Student: What are we starting from? The target is a bacterial ThiS family protein, or possibly one domain of it: MPITIKLTTNFLRREAGFGDYEVPERVKTVSDFLAHMGKRTGFLFTNAGGTRLRPDIELTLNDKDIAFFPKGIQTPLKEGDALDISLTPLGGG

The binder is a nanobody of 115 residues: EVQLVESGGGLVQTGDSLRLSCAASGSLSSFSVVAWFRQAPGKQRELVARVERDGDIKYADFAKVRFTISRDTAKQTVYLQMSSLRPEDTAVYYCAVVLYHEAYWGQGTQVTVSS

A model of the two together, with the target as the first chain:
Amino acid sequence: MPITIKLTTNFLRREAGFGDYEVPERVKTVSDFLAHMGKRTGFLFTNAGGTRLRPDIELTLNDKDIAFFPKGIQTPLKEGDALDISLTPLGGG
Amino acid sequence: EVQLVESGGGLVQTGDSLRLSCAASGSLSSFSVVAWFRQAPGKQRELVARVERDGDIKYADFAKVRFTISRDTAKQTVYLQMSSLRPEDTAVYYCAVVLYHEAYWGQGTQVTVSS
């Protein structure tokens, strides 16, 4: 059964689907969702292997940075989860 | 490699105030998040307060009236000012930061509040 999450983003604002987003049933984790959105938008959210967020992407799940979750982006999504995906310019390293 | 050292914990009485400090080896401005967590015996580690790089601050419901997170970027130090302490605040308090999507944790400082 598909779930619905509350999606917000700062870089697809005008035409982005924020608000309630119905997630395909095959999408189980945050990482799966990022791959799903990557296919929809053409935007790469992670490294090639899908295991790490890009440095310039910030992601919170229910107002907590994904880095504080034990499984990181492998954290399962649940009905009603709030997911914020933000693109933030980083200084050169 | 970020190193975090908490200090300021101890045994206090109900109603006391206590200030925790967390010295960071890196620049606080480099971290996307700076936070305090706590873990009481037998419980899961829970967020107390966090501040994001842009200055946005969030407190857990139990903390928003009695606790204040702050930082001194000149000293690379994060603080948690705790007031009106209660026995249920007894826990190990952890400083944490996020750099490039990696979380770094201190070893924790024990706060024990006696009745």

Tutor: The structures and effects here all come from computer prediction, and none is confirmed by experiment. Numbering runs sequentially along each chain, with no antibody scheme.

The binder's V33, A35, F37, A96, V98, A103 and W105 gather around target F68. Binder K58 forms a salt bridge with target D63, while H101 in CDR3 rests on target L53 and hydrogen-bonds to the backbone of R54 and I57. This design is the current lead.

Student: What happens with V33A and A103G? V33 in CDR1 touches target D65 and F68, and A103 in CDR3 touches A67 and F68.

Tutor: The mutant is predicted to bind more weakly, and has no reliable pose. Both mutations remove carbon beside target F68, which probably loosens the packing.

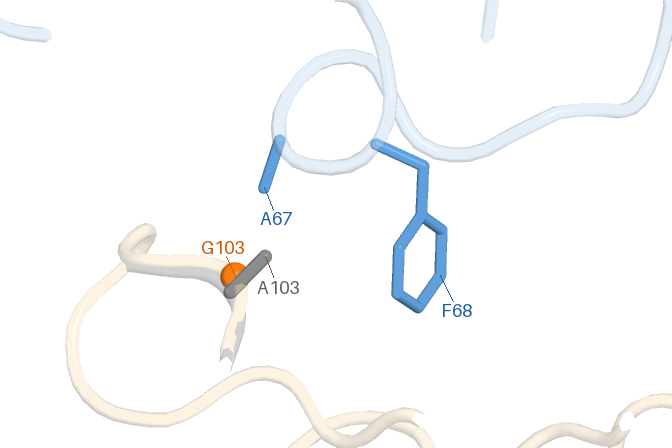
A103G beside target A67 and F68, with the old side chain in gray, the new in orange and target residues in blue. Throughout, dashed lines are the polar contacts of just the one model drawn; the description keeps to bonds found in a majority of the models.

Student: And E52R, in CDR2? E52 has no stable contact with the target.

Tutor: That is expected to enhance affinity, so it becomes the current lead. R52 only grazes target T60, but trading a negative charge for a positive one may suit a surface carrying E58, D63 and D84.

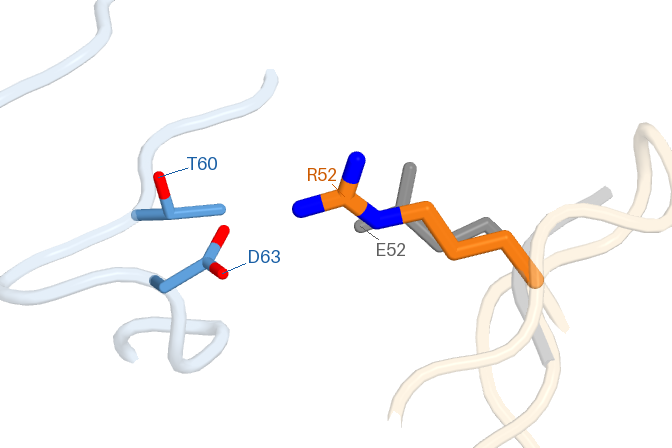
E52R with target T60 and D63.

Student: What about V33F with V98A? V33 lies against target D65 and F68, and V98 in CDR3 against A67 and F68.

Tutor: The pair is predicted to bind more tightly, and both carry forward. F33 spans target T60, K64, D65 and F68, while A98 touches D65 and F68. Binder A35 leaves F68, but S32 now meets target E58, R52 settles on T60, and R50 hydrogen-bonds to the D63 backbone. The ring seems to fill spare space, perhaps helped by the smaller A98.

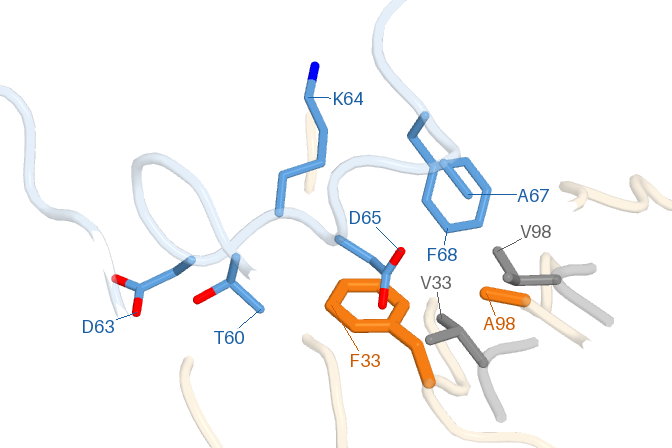
V33F and V98A with target T60, K64, D65, A67 and F68.

Student: Suppose we make K58N and H101K. K58 in CDR2 touches target D63, and H101 holds L53 and the backbone of R54 and I57.

Tutor: Expect a large reduction in affinity. N58 hydrogen-bonds to target D63, and K101 touches L53 and P55 and keeps the I57 bond. However, the R54 bond is gone, as is binder R50's bond to the D63 backbone. Either those losses or the missing charge at 58 could be responsible.

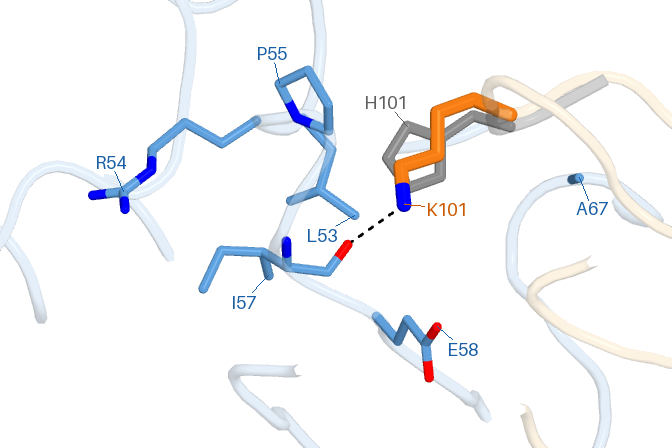
H101K with target L53, R54, P55 and I57.

Student: What does F33S do alone? The ring covers target T60, K64, D65 and F68.

Tutor: It is predicted to bind far more weakly. S33 hydrogen-bonds to target D65 and touches F68, but reaches neither T60 nor K64. Binder S32 and R52 lose packing, and R50 loses its salt bridge to target D63. The ring apparently supports its neighbors' contacts too.

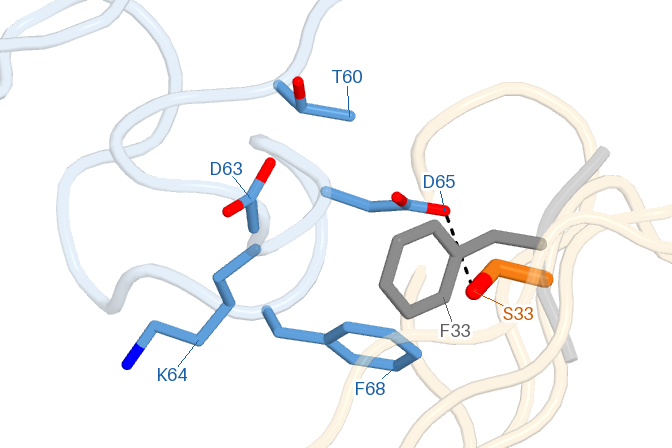
F33S with target T60, K64, D65 and F68.

Student: Take F33V, R52K and A103P together. F33 covers that same patch, R52 touches target T60 and pairs with D84, and A103 meets A67 and F68.

Tutor: These are expected to reduce affinity sharply. V33 reaches only target D65 and F68, K52 pairs with E58 instead, and P103 touches just F68. Binder R50 also loses its bonds to target D63. This resembles F33S, making the lost ring a suspect, though three mutations share the result.

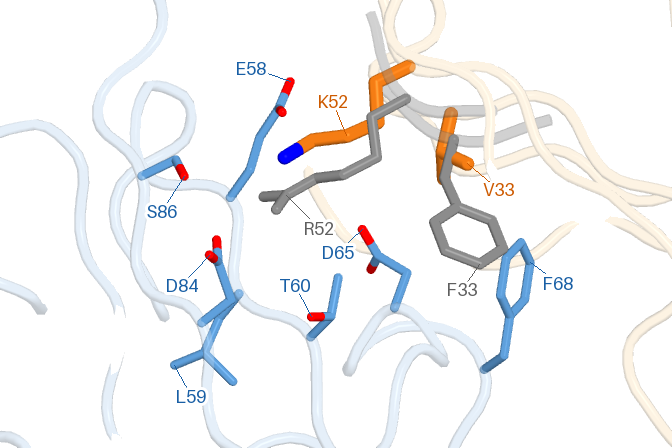
F33V and R52K with target E58, T60, D65, F68 and D84.

Student: How about S32A, R52H and R53L? S32 in CDR1 touches target E58, R52 holds T60 and D84, and R53 in CDR2 pairs with E58 and rests on T88.

Tutor: Much weaker binding is predicted, with no dependable pose. Removing both arginines plausibly costs attraction to the acidic target strands.

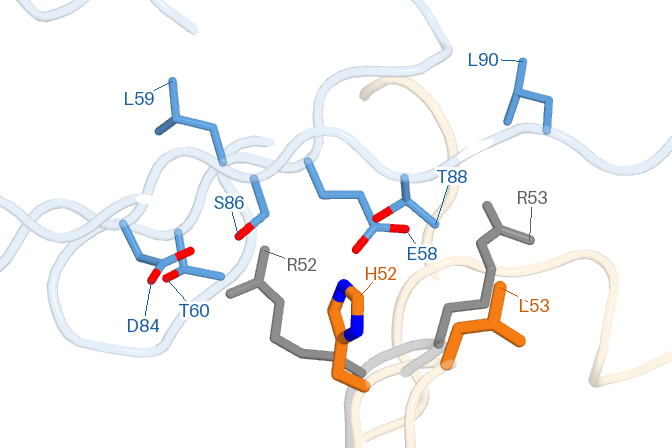
R52H and R53L, overlaid on the earlier design's pose, with target E58, T60, D84 and T88.

Student: And F33L with K58R? F33 sits on target T60, K64, D65 and F68, and K58 on D63.

Tutor: The mutant is predicted to bind far more weakly, and its placement is uncertain. Arginine keeps the charge, whereas leucine lacks the broad, flat ring, so I suspect F33L without being able to separate them.

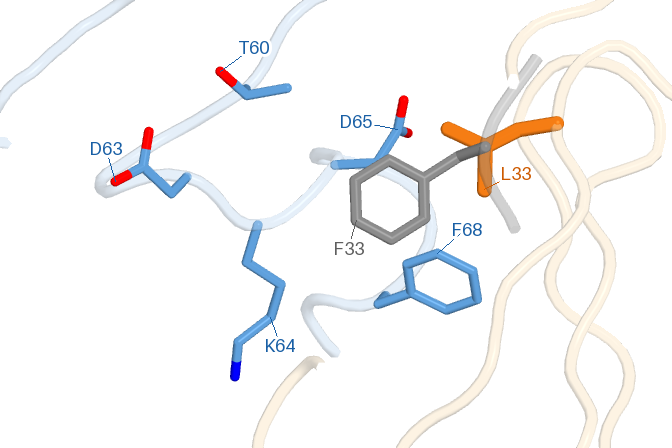
F33L with target T60, K64, D65 and F68.

Student: In CDR3, what about V97I, Y100W and A103V? V97 brushes target F68, Y100 brushes P55, and A103 rests on A67 and F68.

Tutor: Affinity is expected to fall steeply, and no trustworthy pose emerges. All three add bulk, which might crowd the interface or reshape the loop.

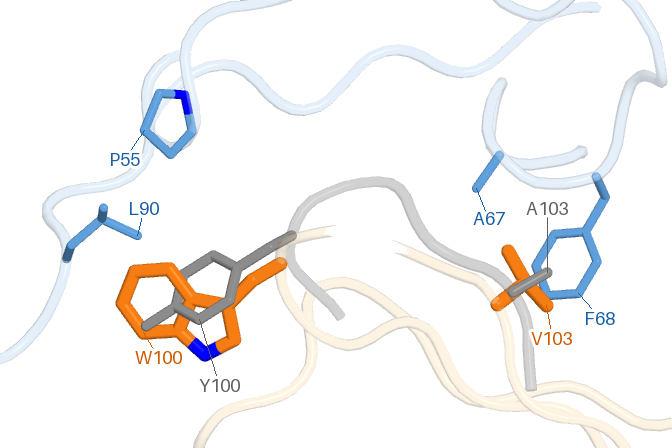
Y100W and A103V, overlaid on the earlier design's pose, with target P55, A67 and F68.

Student: Then A98I and H101F? A98 touches target D65 and F68, and H101 has its L53 contact and backbone bonds to R54 and I57.

Tutor: This pair is also predicted to bind much more weakly, without a clear pose. Phenylalanine's side chain cannot make histidine's hydrogen bonds, and isoleucine may be too big beside binder F33.

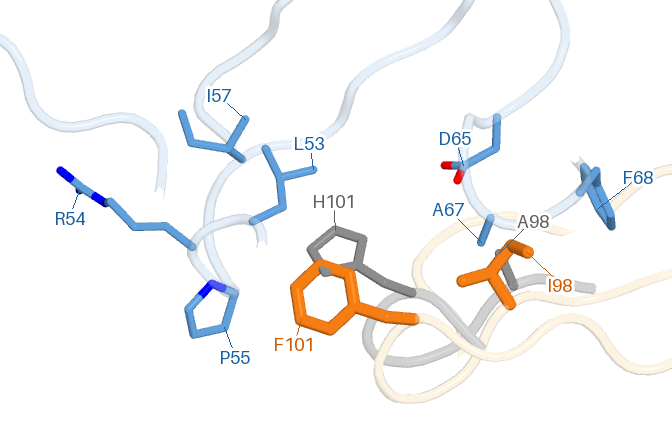
A98I and H101F with target L53, R54, I57, D65 and F68.

Student: What if only R52S is made? R52 lies on target T60 and pairs with D84.

Tutor: That is expected to reduce affinity. S52 makes no lasting contact, and a new bond from binder S29 to the target G93 backbone does not compensate. Arginine's reach and charge both seem useful here.

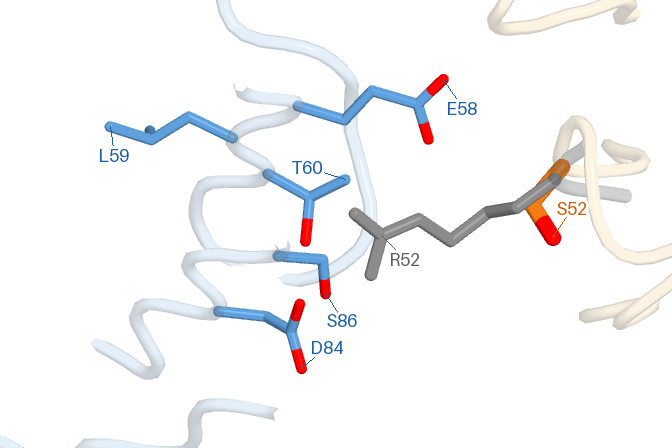
R52S with target E58, T60 and D84.

Student: And S32L with R52V? S32 touches target E58, and R52 touches T60 and D84.

Tutor: Weaker binding is predicted. L32 still meets target E58, but V52 barely reaches it, and binder R53 loses its salt bridge there. Hydrophobic side chains are probably poor substitutes for charge pairing on this patch.

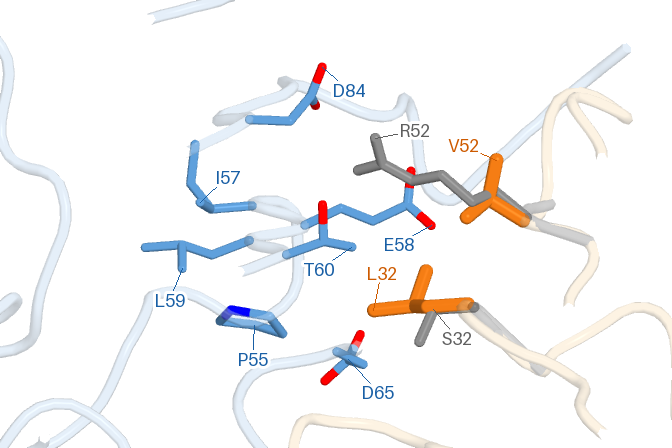
S32L and R52V with target E58, T60 and D84.

Student: What of D54S, K58R and A103P? D54 in CDR2 has no stable contact, K58 touches target D63, and A103 touches A67 and F68.

Tutor: Together they are expected to enhance affinity, giving a new current lead. R58 forms a salt bridge with target D63, and P103 keeps A67 and F68. S54 makes no steady contact, and binder A98 leaves target D65. The salt bridge, one less negative charge or a stiffer loop could each help. K58R and A103P were both in weaker mutants earlier, which points more suspicion at their partners there.

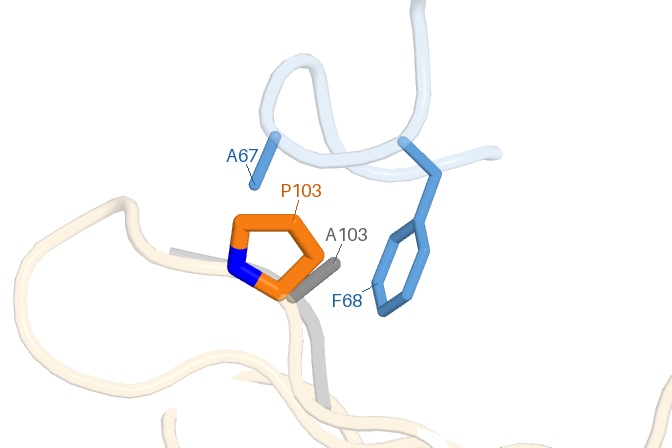
A103P with target A67 and F68.

Student: How do R50Q, R53D and P103F fare? R50 in CDR2 binds target D63 through backbone and side chain, R53 holds E58 and T88, and P103 meets A67 and F68.

Tutor: They are predicted to weaken binding greatly, leaving no credible pose. Two salt bridges become impossible, D53 may repel target E58, and F103 may crowd F68.

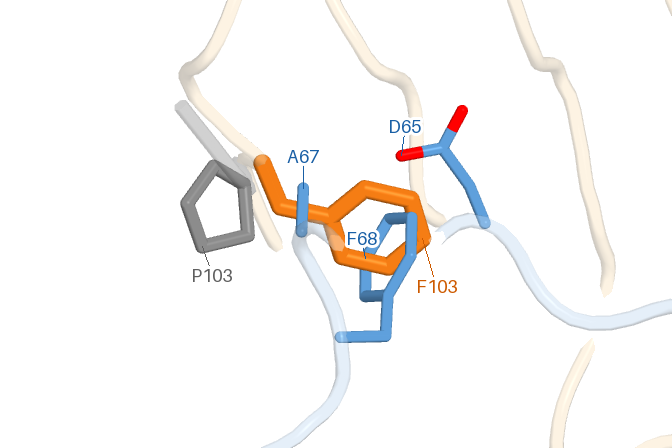
P103F, overlaid on the earlier design's pose, with target D65, A67 and F68.

Student: Consider F33L, R50S and R52S. F33 covers its usual patch, R50 grips target D63, and R52 pairs with E58 and D84 over T60.

Tutor: Affinity is expected to drop a long way, and the pose is again unresolved. Losing the ring and two charges probably removes several anchors at once.

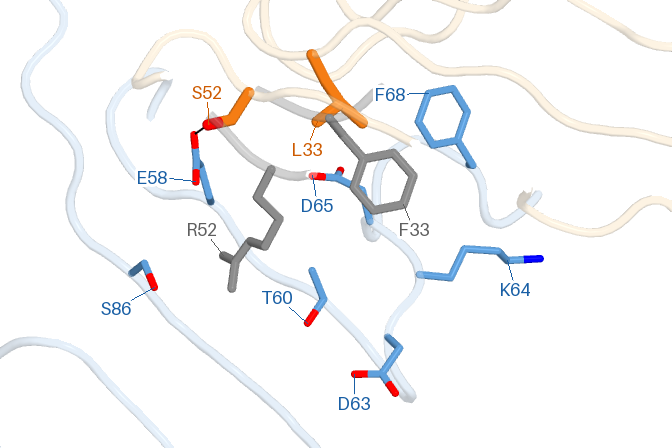
F33L and R52S with target E58, T60, D63, D65 and F68.

Student: And R53V by itself? R53 pairs with target E58 and rests on T88.

Tutor: It is predicted to bind more weakly. V53 keeps target T88, and binder R52 gains a hydrogen bond to S86, but valine cannot pair with E58. The charge therefore seems to matter.

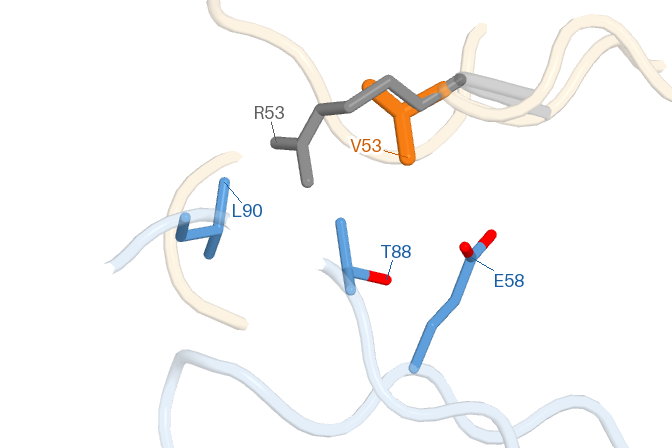
R53V with target E58, T88 and L90.

Student: What about S30R and Y100L? S30 in CDR1 has no stable contact, and Y100 only brushes target P55.

Tutor: The two are expected to enhance affinity, and this becomes the current lead. R30 has no steady partner, L100 still just brushes target P55, and binder A98 loses F68. The contacts don't explain the gain, though added positive charge might contribute.

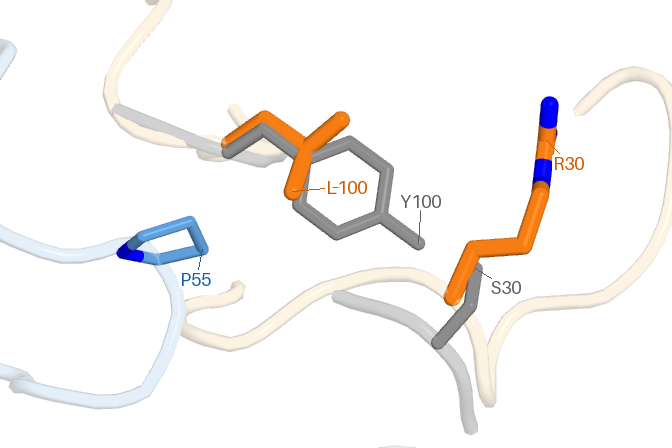
S30R and Y100L with target P55.

Student: Suppose L28F joins F33S. L28 in CDR1 makes no stable contact, and F33 covers target T60, K64, D65 and F68.

Tutor: The mutant is predicted to bind far more weakly. F28 finds no partner, and S33 touches only target D65 and F68. Binder A35, A98 and L100 gain packing, but L47's contact and R50's salt bridge with target D63 disappear. F33S alone could account for this.

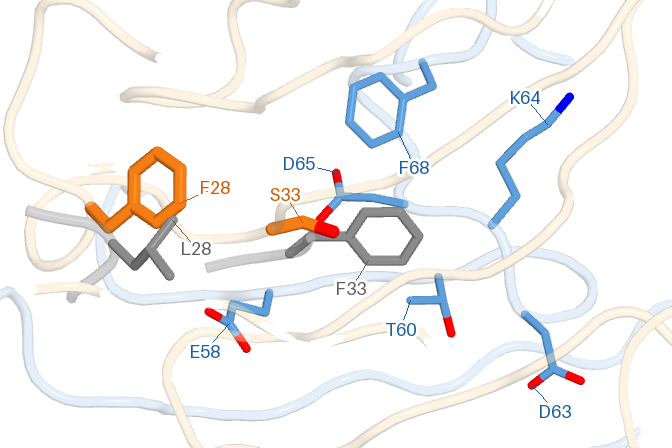
L28F and F33S with target T60, D63, K64, D65 and F68.

Student: And F33Y, R52L and R53M? F33 covers the same patch, R52 holds target E58, T60, D84 and S86, and R53 now only grazes E58 and T88.

Tutor: They are expected to reduce affinity. Y33 keeps the ring's contacts and adds target D63, including a backbone hydrogen bond, while binder R50 loses its own bond there and F37 leaves F68. L52 barely reaches target T60, and M53 skims T88 and P89. The lost arginines are the likelier cause, so tyrosine's merit stays open.

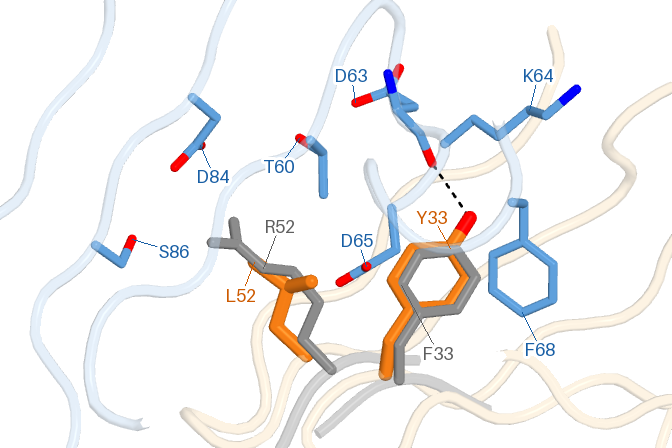
F33Y and R52L with target T60, D63, F68, D84 and S86.

Student: Which design comes out best?

Tutor: The one carrying S30R, V33F, E52R, D54S, K58R, V98A, Y100L and A103P. It has a confidently modelled interface and is predicted to bind far more tightly than the start. Its sequence is: EVQLVESGGGLVQTGDSLRLSCAASGSLSRFSFVAWFRQAPGKQRELVARVRRSGDIRYADFAKVRFTISRDTAKQTVYLQMSSLRPEDTAVYYCAVALLHEPYWGQGTQVTVSS

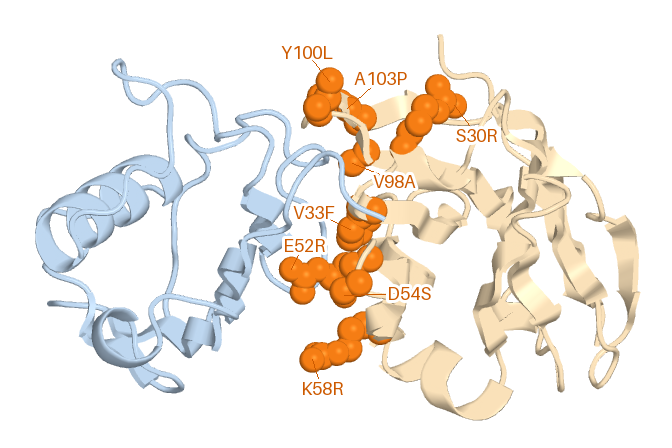
The final complex, with the target in pale blue, the binder in pale orange and side chains that differ from the start as orange spheres.

Student: So what does this target want from a binder?

Tutor: The predictions favor hydrophobic packing around target F68, from binder F33, F37, A96, P103 and W105. An aromatic ring at 33 also covers target T60, K64 and D65.

They favor arginines facing the acidic residues: binder R50 and R58 at target D63, R52 at E58 and D84, and R53 near E58. Binder H101 is worth keeping for its bonds to the target backbone at R54 and I57, although it is never mutated alone.

They argue against shrinking binder position 33 or removing positive charge from CDR2. Bulky side chains at 98 and 103 also look risky, on the weaker evidence of combined mutations.